# A nanobody against an IclR-type helix-turn-helix protein

The nanobody covered a largely helical surface of its target, an HTH iclR-type domain-containing protein from Microbacteriaceae. Alanines, prolines and larger aliphatic side chains made up much of this surface, alongside histidines, glutamates and the C-terminal loop.

Target sequence: MTHESHFVDADSWVAAVDHVVGHPAARPILDETGMEPGTLLAVARVEAVRADAGGIALLSHEQLAECTGLPRATVLRARLALIELGLEHLATAPGAPGTIRRLLCLHCATA

Starting nanobody: QVQLVESGGALVQPGGSLRLSCAASGFTISSSFMRWYRQAPGKEREWVATIGKSARYTAYEDSVKGRFTISRDDARNTVYLQMNSLKPEDTAVYYCAKYFAAHGYPPSASSWGQGTQVTVSS

The two are predicted to dock like this:
Amino acid sequence: MTHESHFVDADSWVAAVDHVVGHPAARPILDETGMEPGTLLAVARVEAVRADAGGIALLSHEQLAECTGLPRATVLRARLALIELGLEHLATAPGAPGTIRRLLCLHCATA
Amino acid sequence: QVQLVESGGALVQPGGSLRLSCAASGFTISSSFMRWYRQAPGKEREWVATIGKSARYTAYEDSVKGRFTISRDDARNTVYLQMNSLKPEDTAVYYCAKYFAAHGYPPSASSWGQGTQVTVSS
Repeated sequence: MTHESHFVDADSWVAAVDHVVGHPAARPILDETGMEPGTLLAVARVEAVRADAGGIALLSHEQLAECTGLPRATVLRARLALIELGLEHLATAPGAPGTIRRLLCLHCATA
Repeated sequence: QVQLVESGGALVQPGGSLRLSCAASGFTISSSFMRWYRQAPGKEREWVATIGKSARYTAYEDSVKGRFTISRDDARNTVYLQMNSLKPEDTAVYYCAKYFAAHGYPPSASSWGQGTQVTVSS
């Protein structure tokens, strides 16, 4: 079993988020979640630098809100948008069976 | 098992209309954003249209705006693409997708169905 994630590093993942939110295909997701691209990117930057080396998100919604200075509700909507954009995925992580993790990825859209 | 089966592709003349269907099985589309993509010969797969979980949130690639309409029928677990005023440049294999796949960041190959061929030719 490989422990490699879809996550390469924080800078590469944040660049992918920036690219994706600028694409017109993302607009219905941003509209439905009430997200502005700049706000989503601000959340993504903090999440990426605080993730582990394998791309597992380590901050709770509350911790991420504290770090970004954004309301918890905004952070929740940002993370929902990241899931719909295929940039985050809730799944069982290697080495932690039965535990759901939030994984940062570039190819989350499978399965 | 998640499956998406596209149908309705045909050979049509310029100016014609087609309605594509995407029948989903293995999941219910009611909780999903649904999308159409297309791939012309020798080109990369490109985004065409997206419909939100609420059908009121839609977006279209610039070249199809005003001509194509994406819709959903959650009771039938099916997504549609109504294509009007077809042009030769619309010739492509059309795919629906559950997942986001912007240019440069595609999902894995297992995320795609077989697609349905649309050919617009005199």

All structures and binding outcomes here were predicted by computer rather than measured. Each design was made from the best design so far, and residues are numbered sequentially along each chain, not by an antibody scheme.

## 1. Y57S

With Y57S in place, the binder was predicted to outperform the starting design, and the mutation was kept. In CDR2, Tyr57 had rested against target Pro28, Asp31 and Glu32. Serine touched only Glu32 but hydrogen-bonded to it, suggesting that a small donor suited this acidic spot better than a ring. Some CDR3 contacts also rearranged.

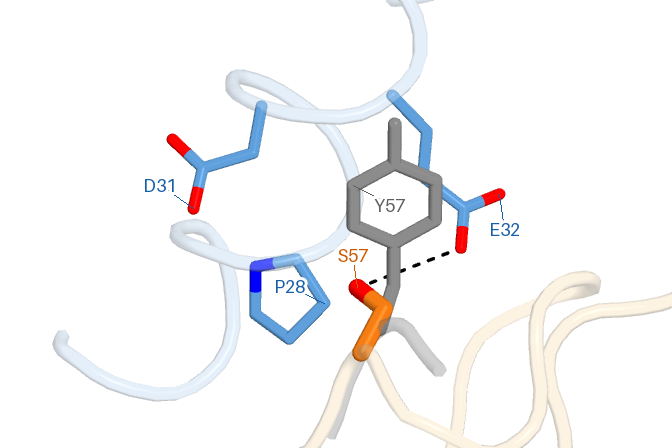
Y57S, with the old side chain in gray, the new in orange, and target Pro28, Asp31 and Glu32 in blue. The close-ups each come from a single predicted structure, whose polar contacts are dashed; the description keeps to bonds found in a majority of the models.

## 2. F33I, A102K and S111A

With F33I, A102K and S111A in place, the modelled binder appeared to fall far below the best design so far. Phe33 had contacted target Pro28, Ile29, Glu32 and Glu84, Ala102 had met target His23, and Ser111 had lacked a steady partner. The variant could not be placed reliably, so its contacts offered no explanation.

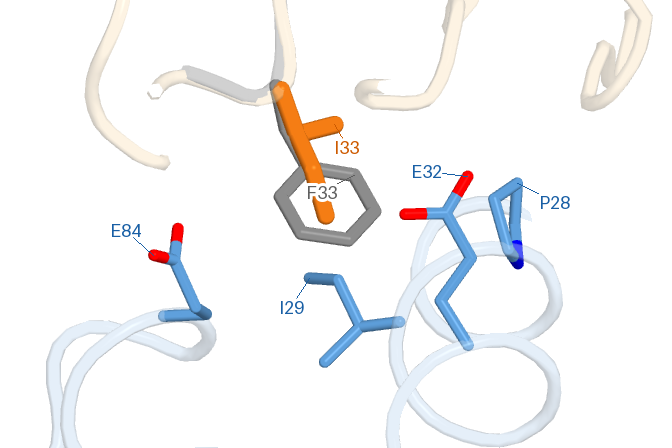
F33I laid onto the earlier pose, beside target Pro28, Ile29, Glu32 and Glu84.

## 3. Y99D, A102V and P106W

Following Y99D, A102V and P106W, the target was predicted to be bound better, and all three CDR3 mutations were carried forward. Tyr99 had grazed target Thr110, whereas aspartate hydrogen-bonded to its backbone and side chain and met target Ala109. Binder Lys98 also gained a bond to Thr110. Val102 still contacted target His23, and Trp106, like proline, only brushed target His107. No mutation could be credited alone.

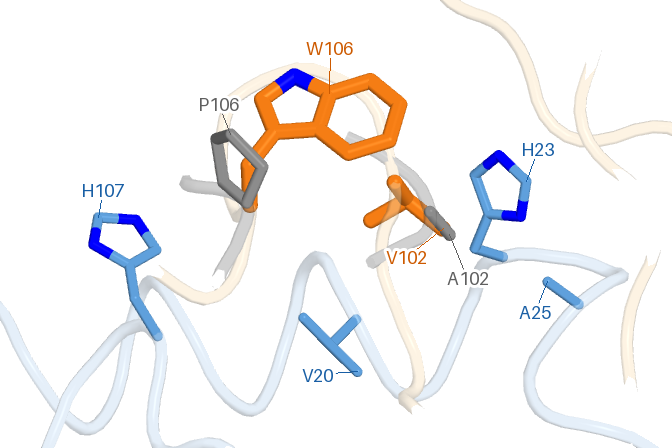
A102V and P106W with target Val20, His23, Ala25 and His107.

## 4. S54R, F100V and G104Q

Following S54R, F100V and G104Q, the complex showed impaired predicted binding. Arg54 and Gln104 preserved backbone hydrogen bonds to target Glu32 and His107, respectively. Valine, however, lost the hold of Phe100 on target Val20, Ala25, Ala26 and Leu85. Vacating this hydrophobic patch was a plausible cause, though not an isolated one.

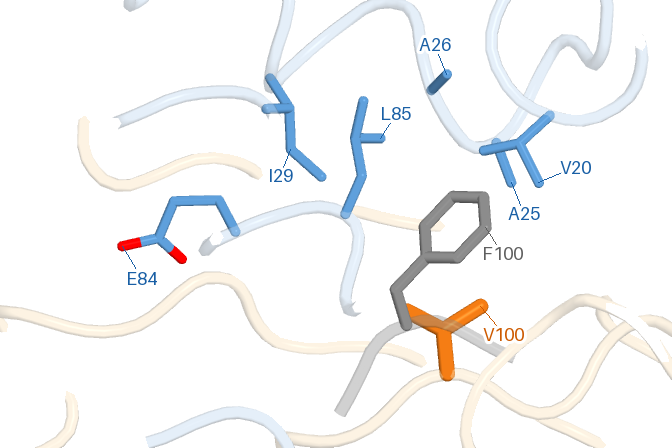
F100V with target Val20, Ala25, Ala26 and Leu85.

## 5. Y105L

The computed effect of Y105L, judged against the best design so far, was neutral, and tyrosine stayed. Its ring had lain against target Ala16, His19, Val20, Leu106 and His107. Leucine only skimmed part of that surface, implying that these contacts contributed little.

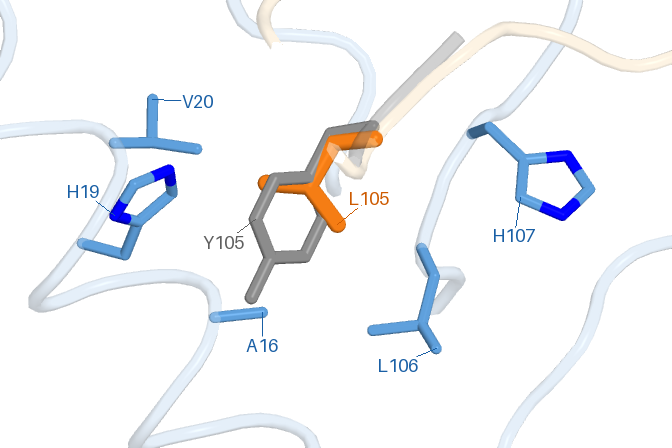
Y105L with target Ala16, His19, Val20, Leu106 and His107.

## 6. S57L

With S57L in place, the binder was predicted to underperform the best design so far. Leucine still touched target Glu32 but could not replace the serine's hydrogen bond, and the backbone bond from binder Lys53 to Glu32 also disappeared. The glutamate seemed to prefer a small polar neighbor.

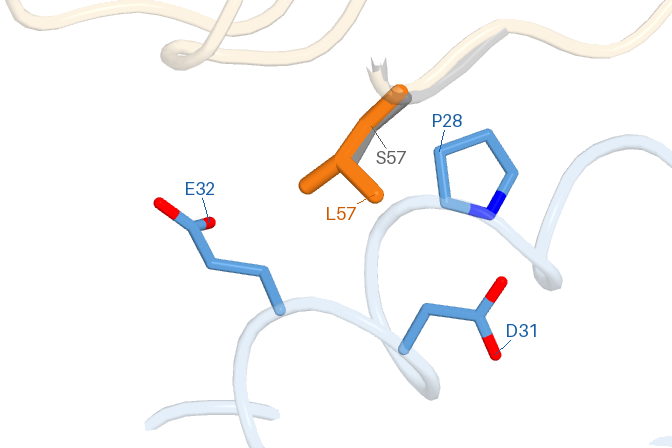
S57L with target Pro28, Asp31 and Glu32.

## 7. S57N and F100Y

With S57N and F100Y in place, the modelled binder appeared to trail the best design so far. Asn57 left target Glu32 for the backbone of Pro28. Tyr100 still covered the hydrophobic patch and hydrogen-bonded to the backbone of target Val20. Losing the Glu32 bond or burying a hydroxyl might have outweighed these gains.

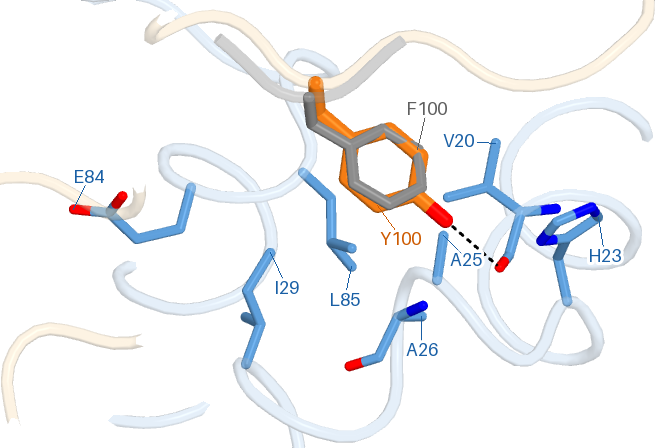
F100Y with target Val20, Ala25, Ala26, Ile29 and Leu85.

## 8. T58M and A59L

Following T58M and A59L, the target was expected to be bound far worse than by the best design so far. In CDR2, Met58 lost a faint contact with target Pro28, while Leu59 reached beyond Pro28 to Arg27. Binder framework residue Trp47 lost contact with target His23, so the added bulk may have disturbed a close fit.

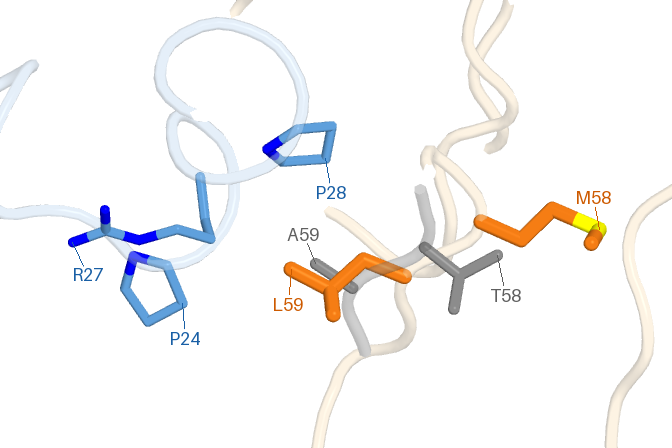
T58M and A59L with target Pro24, Arg27 and Pro28.

## 9. F33Y

Following F33Y, the complex showed essentially unchanged predicted binding, and phenylalanine was retained. The CDR1 ring still lay against target Pro28, Ile29, Glu32 and Glu84. Its new hydrogen bond to Glu32 perhaps only repaid the cost of displacing water.

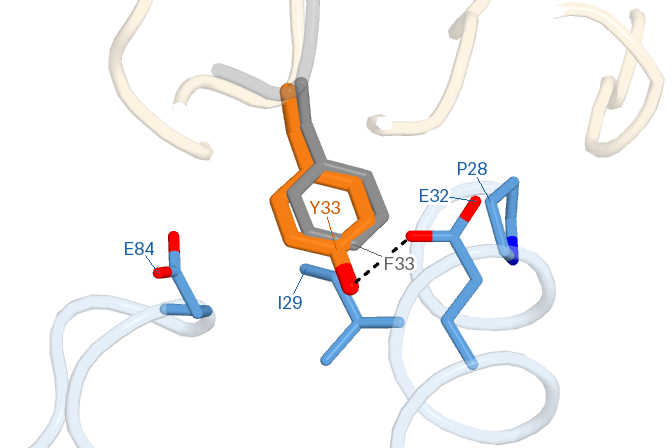
F33Y with target Pro28, Ile29, Glu32 and Glu84.

## 10. A59V, K98R and Y105W

The effect of A59V, K98R and Y105W was a reduction in predicted binding. Val59 added contact with target Pro24, Arg98 touched target Thr110 without the lysine's hydrogen bonds, and Trp105 kept only target Ala16 and His19. Each side chain had grown, but their effects could not be separated.

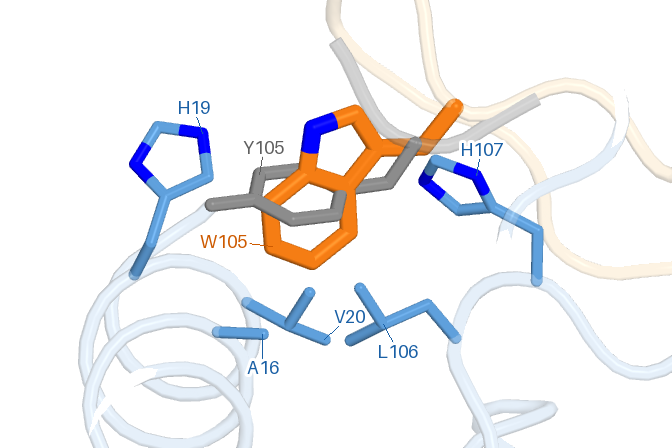
Y105W with target Ala16, His19, Val20, Leu106 and His107.

## 11. F33D, S54H and A109W

With F33D, S54H and A109W in place, the binder was predicted to underperform the best design so far. Asp33 replaced ring packing with a negative charge near target Glu32, probably a repulsive pairing. Binder residues 53, 54 and 57 lost their hydrogen bonds to that glutamate, although Lys53 gained a salt bridge with it. Binder residue 109 exchanged a light touch on target Ala109 for contact with His107.

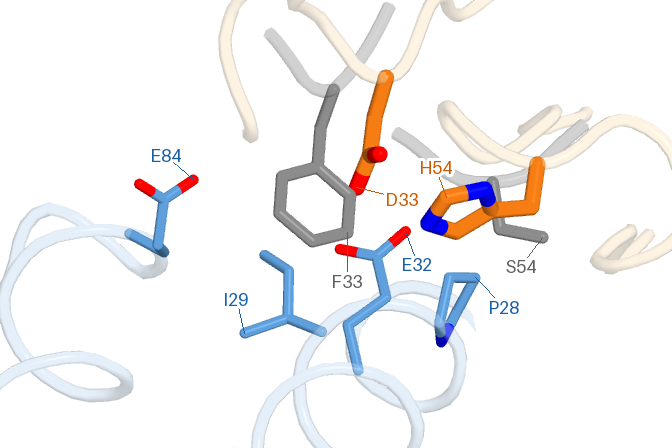
F33D and S54H with target Pro28, Ile29, Glu32 and Glu84.

## 12. R35Y and V102T

With R35Y and V102T in place, the modelled binder appeared to outbind the best design so far, and both were kept. In CDR1, Tyr35 grazed target Ile29 and Glu84, as arginine had, and now Ala25 too. Thr102 stayed against target His23. Binder Thr50 gained a hydrogen bond to the Ala25 backbone, hinting at an indirect benefit, since the mutated residues' own contacts explained little.

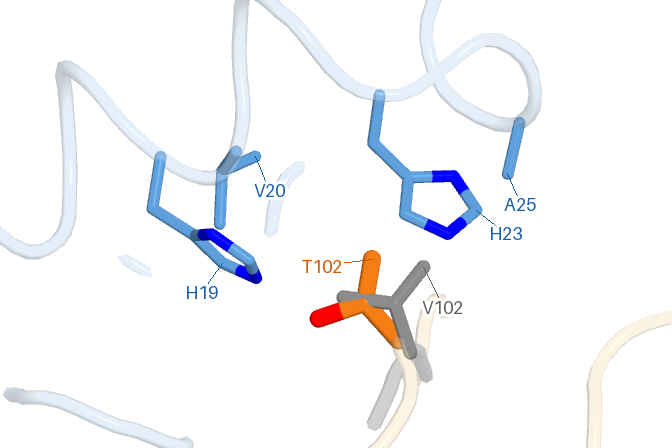
V102T with target His19, Val20, His23 and Ala25.

## 13. F33R, T50I and Y105R

Following F33R, T50I and Y105R, the target was predicted to be bound far worse. Arg33 formed salt bridges with target Glu32 and Glu84 but left Pro28. Ile50 lacked the hydroxyl to bond with target Ala25, and Arg105 found no steady partner. The binder shifted, and its Phe100 lost target Val20. Complementary charge apparently could not make up for the altered fit.

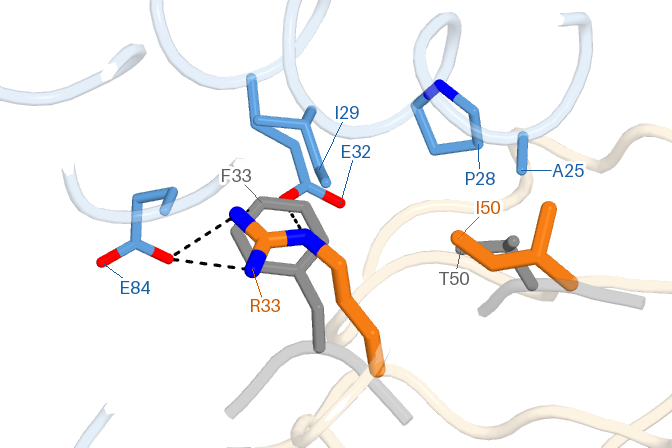
F33R and T50I with target Ala25, Pro28, Ile29, Glu32 and Glu84.

## 14. K53R and T102A

Following K53R and T102A, the complex showed weaker computed binding. Arg53 reproduced the lysine's backbone bond to target Glu32 and salt bridge with Glu84. The pose moved, however, and Ala102 traded target His23 for glancing contacts around Val20 and Leu85. Alanine had reached His23 in earlier designs, so its size alone did not explain the loss.

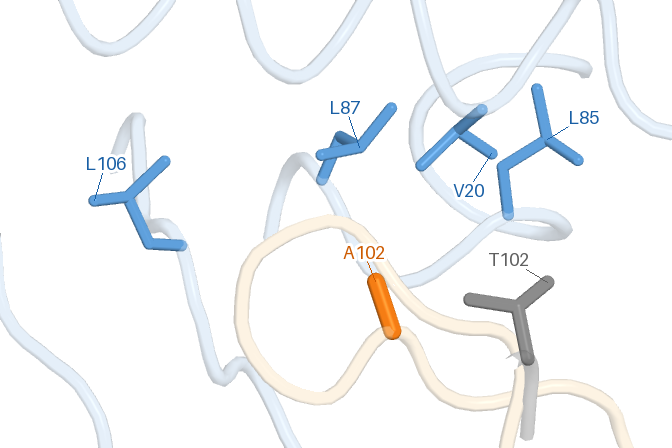
T102A, with the old binder laid onto the new pose, beside target Val20, Leu85, Leu87 and Leu106.

## 15. F33I

The effect of F33I alone, judged against the best design so far, was a reduction in predicted binding. Isoleucine kept target Ile29 but lost Pro28, Glu32 and Glu84. The site seemed to need the breadth of an aromatic ring, beyond mere hydrophobicity.

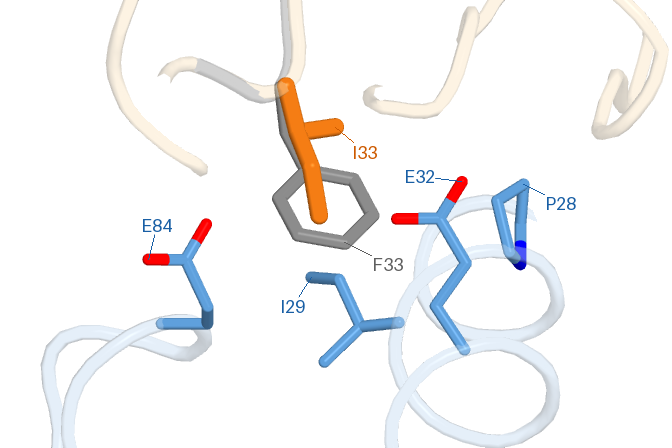
F33I with target Pro28, Ile29, Glu32 and Glu84.

## 16. Y35I and P107T

With Y35I and P107T in place, the binder was predicted to fall behind the best design so far. Ile35 lost light contacts with target Ala25, Ile29 and Glu84, as did Thr107 with target His107 and Cys108. Binder Thr102 also left target His23, so the replaced residues may have helped to shape CDR3.

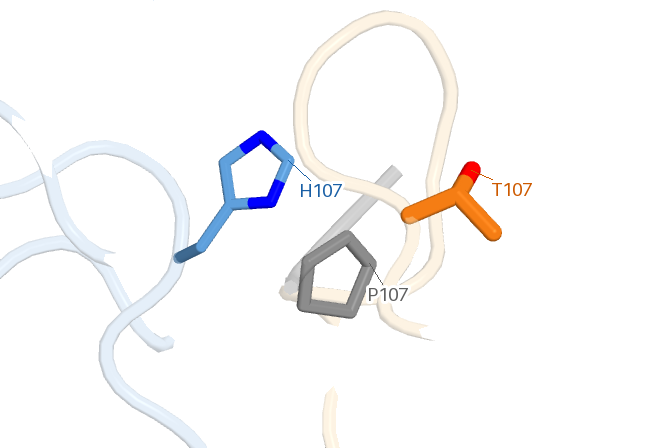
P107T, with the old binder laid onto the new pose, beside target His107.

## 17. T50L and G52N

With T50L and G52N in place, the modelled binder appeared far poorer than the best design so far. Thr50 had bonded to target Ala25 and rested on Pro28, while Gly52 had brushed target Pro28 and Glu32. Larger side chains may have crowded CDR2, but no dependable structure emerged to show it.

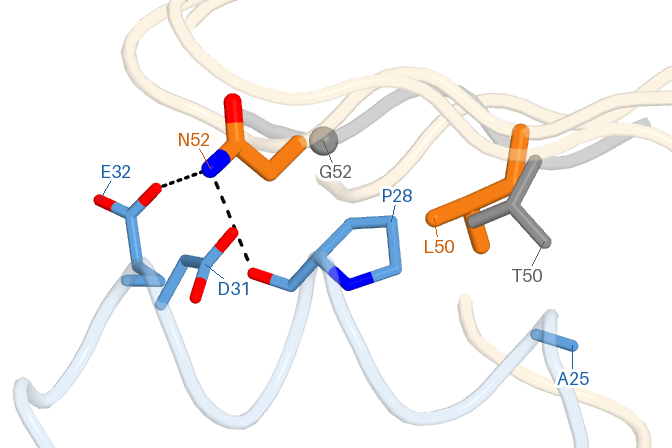
T50L and G52N with target Ala25, Pro28, Asp31 and Glu32.

## 18. K98N and D99W

Following K98N and D99W, the target was predicted to be bound about as well as before, and neither mutation was kept. Both positions lost their hydrogen bonds to target Thr110. Meanwhile, binder His103 bonded to the backbone of target Leu106, and binder Tyr105 reached target Ser5. The Thr110 bonds thus seemed dispensable or replaceable.

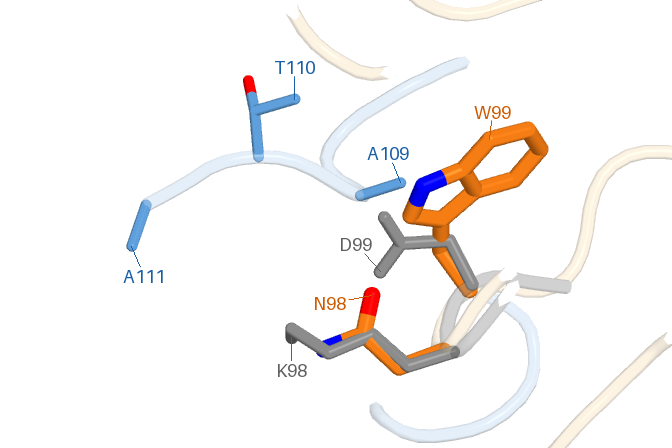
K98N and D99W with target Ala109, Thr110 and Ala111.

## What the target wants from a binder

Design 12 was the best overall, with predicted binding far better than at the start. It differed from the starting nanobody by R35Y, Y57S, Y99D, A102T and P106W.

Final sequence: QVQLVESGGALVQPGGSLRLSCAASGFTISSSFMYWYRQAPGKEREWVATIGKSARSTAYEDSVKGRFTISRDDARNTVYLQMNSLKPEDTAVYYCAKDFATHGYWPSASSWGQGTQVTVSS

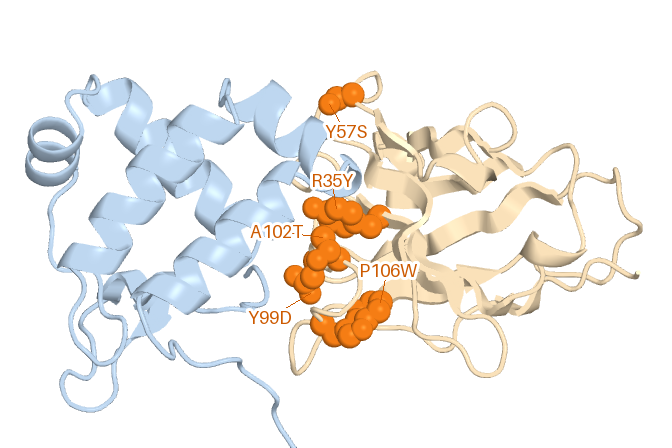
The final complex, with the target in pale blue, the binder in pale orange and side chains that differ from the start as orange spheres.

The predictions favored an aromatic ring at binder position 33, spanning target Pro28, Ile29, Glu32 and Glu84, and a small hydrogen-bonding serine at 57 beside Glu32. On the less direct evidence of combined mutations, they also favored binder Phe100 on the hydrophobic patch around target Val20 and Leu85, and compact Thr50, Gly52 and Ala59 near target Pro28. Binder Trp47 and Thr102 covered target His23, binder Lys53 paired with target Glu84, and Tyr35 and Thr102 were favored as a pair.

Binder positions 98, 99 and 105 tolerated some change. The predictions disfavored aliphatic or charged replacements at 33, bulk at 57, and combinations that shrank residue 100 or enlarged the small CDR2 residues. Added hydrogen bonds and salt bridges did not reliably improve computed binding, which seemed to depend more on a close fit to the target's helical surface.